Side-chain replacements in a nanobody designed against a Moranbacteria RNA-binding protein

The starting design was a 120-residue nanobody modelled against a largely helical face of an RNA-binding protein from Candidatus Moranbacteria. It met the target with its three binding loops (CDR1, CDR2 and CDR3) and part of its framework.

The target sequence, which may be one domain of the protein: MRTLKELLPKKNHPRAEALDEKTVFHIAKRIIVEEYGVRGGENIIPVLYRDKKLFLSPRSSLWASEILLQRESLCKRINGTLGTEAVQEIKMSRQ

The starting nanobody: DVQLVESGGGLVQAGGSLRLSCAASGFIFNVLSEYWGRQAPGKGREWVSDISGDDGGTYYASSVKGRFTISRDNAKNTLYLQMNNLKPEDTALYYCVKVEGRGFGLGTVWGQGTQVTVSS

Residues are numbered sequentially along each chain, not by an antibody scheme. In CDR2, Asp50 formed a hydrogen bond with target His26 and a salt bridge with target Arg30, while Asp54 and Asp55 paired with target Lys29 and Lys22. CDR1 lay over the target helix from Lys29 to Glu34, and framework Trp47 rested on target Ile27, Thr81 and Leu82.

All structures and binding changes came from a computational model's assessment of each variant, not from measurement. Each round made one or more replacements in the parent, the best nanobody up to that point, and was judged against it.

Round 1 made the replacement Ser52Thr in CDR2, where the serine had only grazed target His26. The change was predicted to diminish binding, and the parent was kept. The variant could not be placed reliably on the target, so no contact explained the result, although threonine's extra methyl group may have been hard to fit beside the histidine.

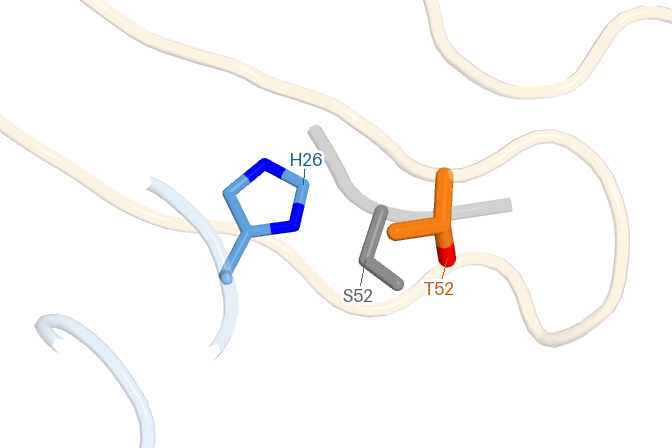
Ser52Thr is shown with target His26, with the old side chain in gray, the new one in orange and the target in blue. Only one of the repeated predictions is pictured each time, with dashes for its possible hydrogen bonds; only those that persist from model to model count as bonds in the text.

Round 2 combined Leu32Arg in CDR1 with Asp50Leu and Tyr59Glu in CDR2. Leu32 had touched target Lys29 and Val33, Asp50 had engaged target His26 and Arg30, and Tyr59 had lain against target Lys22, Thr23 and His26. The set was predicted to be strongly deleterious, and it gave no dependable model of the complex. A lost salt bridge, a lost aromatic ring and a new positive charge near target Lys29 could each have contributed.

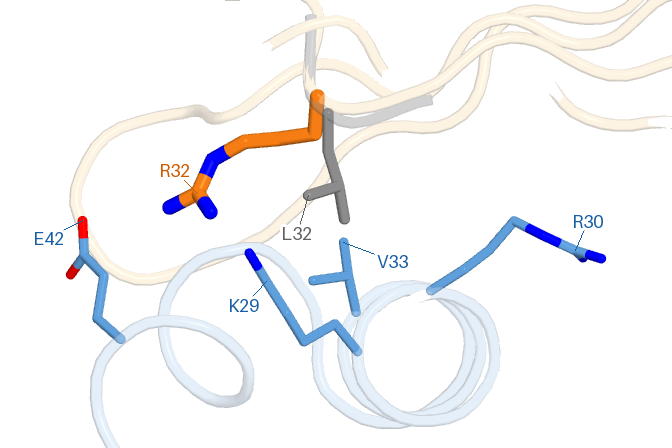
Leu32Arg is shown with target Lys29, Arg30, Val33 and Glu42, with the variant laid onto the parent's pose.

In round 3, Ser33Trp enlarged a CDR1 residue that had contacted target Arg30. This replacement was expected to help, and the variant became the parent. The tryptophan spanned target Arg30, Val33 and Glu34, and the nanobody shifted so that Leu106 in CDR3 met target Val33. Binder Leu32 drew back from target Lys29 and Val33, and binder Tyr35 lost its hydrogen bond to target Glu34. The broad indole ring probably buried enough of the helix surface to outweigh those losses.

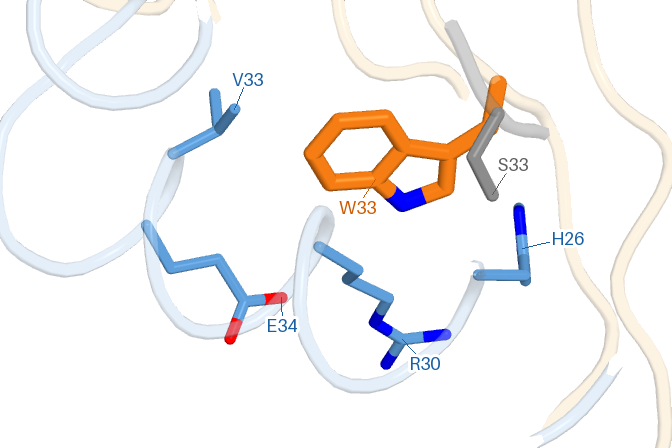
Ser33Trp is shown with target His26, Arg30, Val33 and Glu34.

Round 4 introduced Asp50Ser along with Gly101Ala and Leu106Asp in CDR3. Asp50 had held target His26 and Arg30, Gly101 had lacked a consistent partner, and Leu106 had touched target Val33. Together the replacements were expected to hurt, and none was retained. Ser50 kept the hydrogen bond to target His26, which binder Trp33 now also reached, but the salt bridge was gone. Neither Ala101 nor Asp106 made a lasting contact. The likely costs were the missing charge pair and the missing nonpolar contact, in unknown proportion.

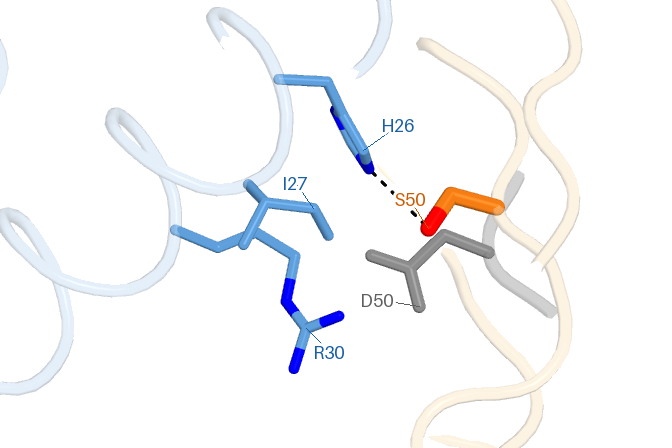
Asp50Ser is shown with target His26, Ile27 and Arg30.

Round 5 altered CDR3 with Gly103Ile and Phe104Arg. The glycine had brushed target Val38, and the phenylalanine had leaned on target Arg39. The pair was predicted to boost binding and was carried forward. Neither new side chain touched the target consistently, and binder Tyr59 lost its contact with target Thr23, so the contacts did not account for the gain.

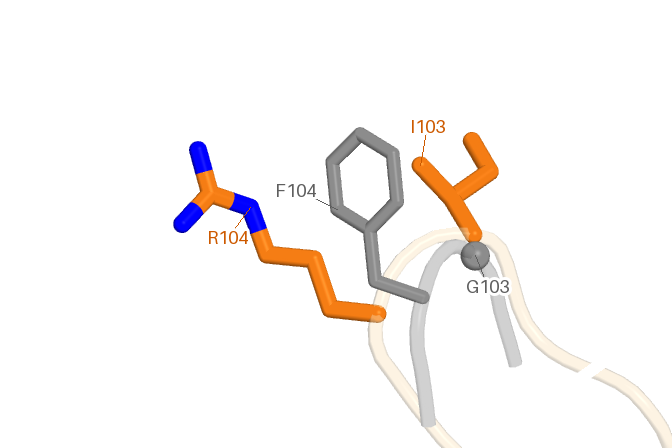
Gly103Ile and Phe104Arg are shown with the old binder laid onto the new pose and no target residue near enough to draw.

Round 6 paired Gly101Ala with Leu106Glu. In the parent, Gly101 just reached target Val38, and Leu106 sat against target Val33 and Glu34. Binding was predicted to diminish sharply. Ala101 remained at the fringe of target Val38, Glu106 kept only the contact with target Glu34, and binder Trp33 lost touch with that glutamate. Putting a carboxylate beside an acidic residue, where leucine had covered a valine, was a plausible cause, though the alanine's share was unknown.

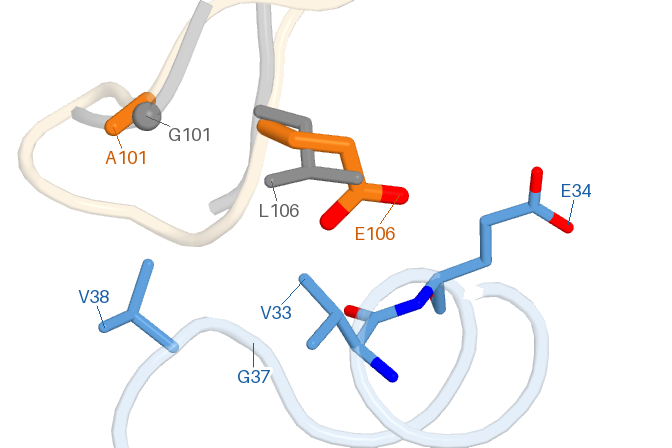
Leu106Glu and Gly101Ala are shown with target Val33, Glu34, Gly37 and Val38.

In round 7, Tyr59Gly removed the ring that had rested on target Lys22 and His26. The replacement was predicted to be deleterious. Glycine made no stable contact, and the nanobody adopted a different pose, which suggested that the tyrosine helped to fix its position on the helix.

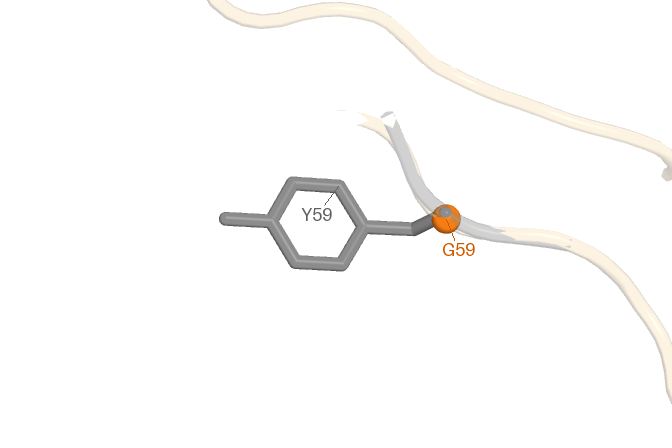
Tyr59Gly is shown with the old binder laid onto the new pose and no target residue near enough to draw.

Round 8 made Tyr59Asp and Leu106Val, changing the residue against target Lys22 and His26 and the one against target Val33 and Glu34. This pair was expected to hurt considerably. The nanobody sat differently, with neither new residue steadily engaged. Shortening both side chains probably removed supports at the two ends of the contacted helix.

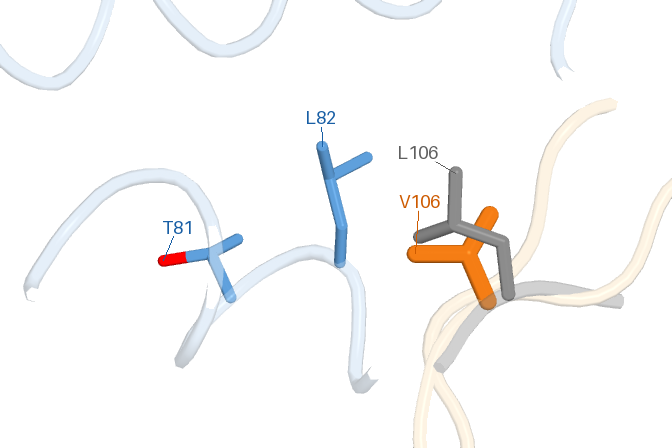
Leu106Val is shown with target Thr81 and Leu82, with the old binder laid onto the new pose.

Round 9 brought together Tyr35Arg, Tyr59Leu and Gly101Asp, one in each loop. Tyr35 had contacted target Arg30, Tyr59 had covered target Lys22 and His26, and Gly101 had skimmed target Val38. The combination was predicted to diminish binding greatly, and the parent stood. No reliable arrangement of the complex emerged, leaving no contacts from which to apportion the effect.

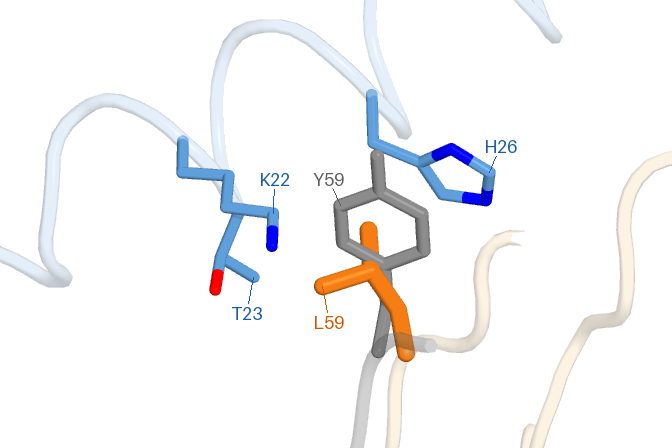
Tyr59Leu is shown with target Lys22, Thr23 and His26.

In round 10, Ile103Gly restored a glycine where isoleucine had made no regular contact, and Leu106Ala trimmed the side chain lying on target Val33 and Glu34. The predicted effect was strongly deleterious. Gly103 lightly touched target Val38, Ala106 scarcely reached the leucine's former partners, and binder Trp33 lost its contact with target Glu34. Reduced nonpolar coverage at position 106 was the likelier explanation, consistent with the other variants that lacked this leucine.

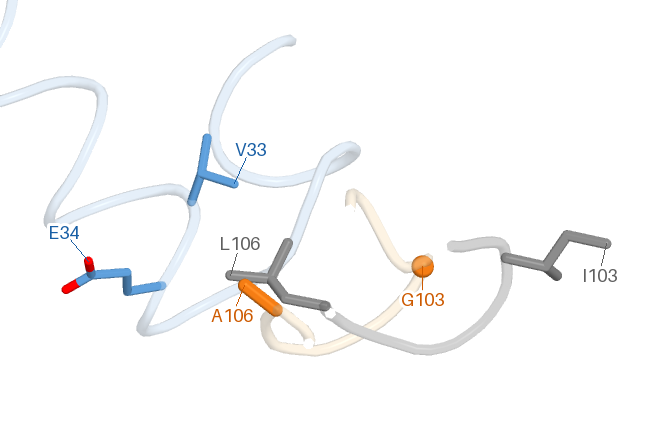
Leu106Ala and Ile103Gly are shown with target Val33 and Glu34.

Round 11 combined Tyr35Arg, Gly101Asp and Ile103Gly. Tyr35 had lain against target Arg30, Gly101 had grazed target Val38, and Ile103 had no steady partner. The set was predicted to be beneficial, and the variant became the parent. Arg35 formed a salt bridge with target Glu34 while staying against target Arg30, despite their like charges. Asp101 settled against target Val38, Gly103 made no lasting contact, and binder Trp33 lost its contact with target Glu34. The new charge pair and the added contact may have outweighed the repulsion, but no replacement was isolated. Because round 9 had also contained Arg35 and Asp101, its outcome more likely arose from Tyr59Leu or from keeping Ile103 alongside them.

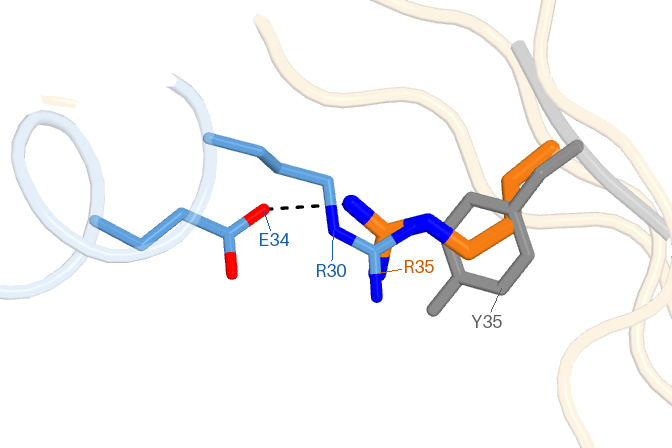
Tyr35Arg is shown with target Arg30 and Glu34.

Round 12 made Arg35Tyr and Asp50Glu. Arg35 had paired with target Glu34 beside target Arg30, and Asp50 had bonded to target His26 and Arg30. These changes were expected to hurt and were not kept. Glu50 preserved both the hydrogen bond and the salt bridge, whereas Tyr35 touched only target Arg30. Binder Trp33 and Tyr59 regained target Glu34 and Thr23, respectively, but binder Asp101 left target Val38. Losing the bridge to target Glu34 was a reasonable explanation, although the longer acid at position 50 might also have disturbed the fit.

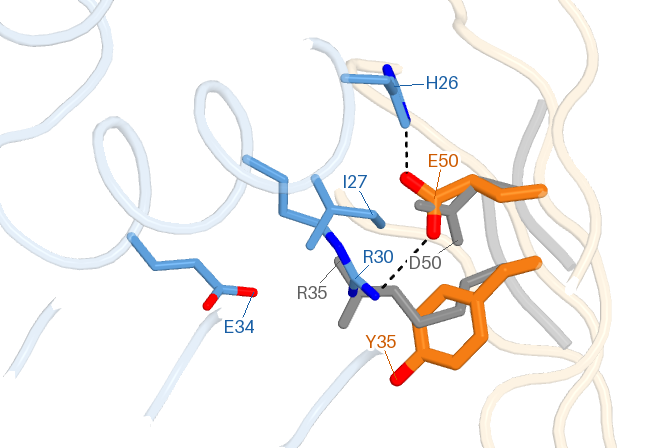
Asp50Glu and Arg35Tyr are shown with target His26, Ile27, Arg30 and Glu34.

Round 13 introduced Tyr59Leu and Asp101Leu, where the tyrosine had met target Lys22 and His26 and the aspartate had met target Val38. The two leucines were predicted to diminish binding markedly, and the variant had no trustworthy placement. As in round 9, a branched side chain may have been a poor substitute for the flat ring at position 59, but an effect at position 101 could not be excluded.

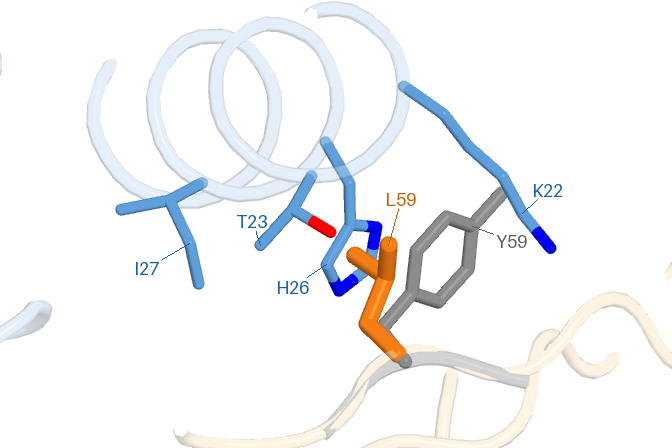
Tyr59Leu is shown with target Lys22, Thr23, His26 and Ile27, with the variant laid onto the parent's pose.

Round 14 comprised Leu32Phe, Tyr59Asn and Val99Tyr. Leu32 had made only glancing contact with target Val33 and Val38, as had Val99 in CDR3 with target Glu34, while Tyr59 had rested on target Lys22 and His26. The three were expected to hurt substantially. The model could not settle on a binding position. Loss of the ring at position 59 was again a candidate cause, as was crowding by the two new aromatic groups.

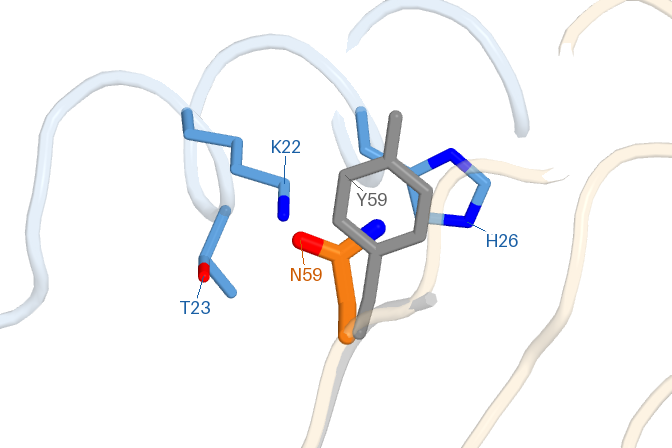
Tyr59Asn is shown with target Lys22, Thr23 and His26, with the variant laid onto the parent's pose.

In round 15, Asp50Trp replaced the acid that had linked target His26 and Arg30. On its own, it was predicted to be highly deleterious, and no credible complex was obtained. Tryptophan could not supply the salt bridge and was probably too large for the space.

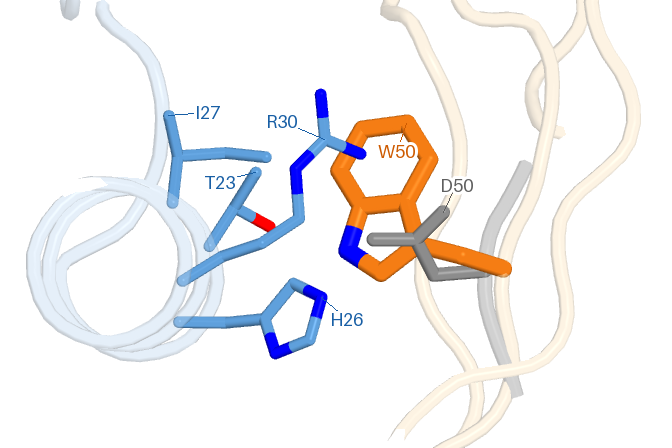
Asp50Trp is shown with target Thr23, His26, Ile27 and Arg30, with the variant laid onto the parent's pose.

Round 16 tested Asp50Tyr at the same site facing target His26 and Arg30. Binding was again predicted to diminish steeply, with the nanobody's placement left uncertain. Tyrosine can form hydrogen bonds, but its bulk and lack of charge apparently did not suit a position where the small serine and the acidic glutamate had both kept contact with the histidine.

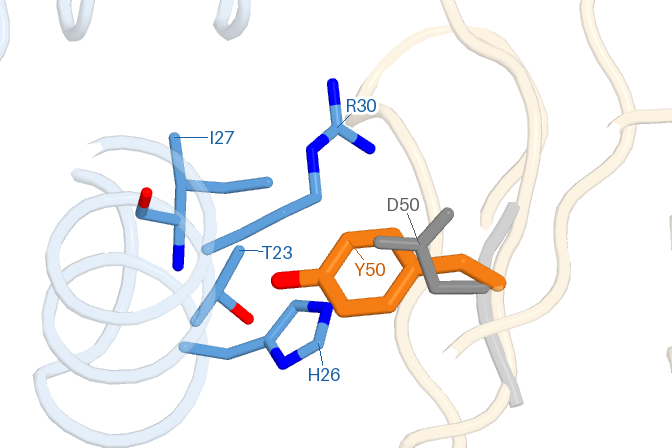
Asp50Tyr is shown with target Thr23, His26, Ile27 and Arg30, with the variant laid onto the parent's pose.

The highest-ranked design was the variant from round 11, which differed from the start by Ser33Trp, Tyr35Arg, Gly101Asp and Phe104Arg. Together these were predicted to boost binding greatly, and the interface was modelled with confidence.

The final nanobody: DVQLVESGGGLVQAGGSLRLSCAASGFIFNVLWERWGRQAPGKGREWVSDISGDDGGTYYASSVKGRFTISRDNAKNTLYLQMNNLKPEDTALYYCVKVEDRGRGLGTVWGQGTQVTVSS

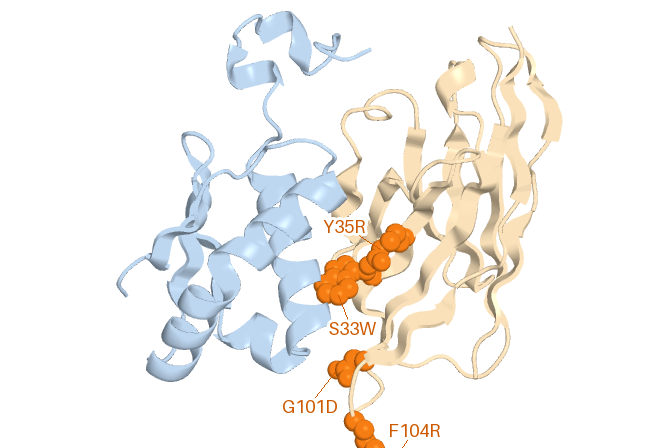
The final complex is shown with the target in pale blue, the binder in pale orange and the side chains that differ from the start as orange spheres.

Overall, the predictions favored a binder that covered the target helix from Lys22 to Val38 with broad side chains and matched its central charges. They favored a short acid at binder position 50 for target His26 and Arg30, tryptophan at 33 across target His26, Arg30 and Val33, and tyrosine at 59 against target Lys22 and His26. Single replacements supported each of these choices. Leucine at 106 over target Val33 and Glu34, arginine at 35 opposite target Glu34, and aspartate at 101 beside target Val38 were supported only by combined changes, as was Arg104, which had no evident partner.

Other contacts in the final model were never varied. Binder Trp47 lay on target Thr23, Ile27 and Thr81, binder Thr58 made a backbone hydrogen bond to target Lys22, and binder Lys65 paired with target Asp20. The predictions argued against bulky or uncharged residues at position 50, against removing the ring at 59, and against shorter or acidic side chains at 106.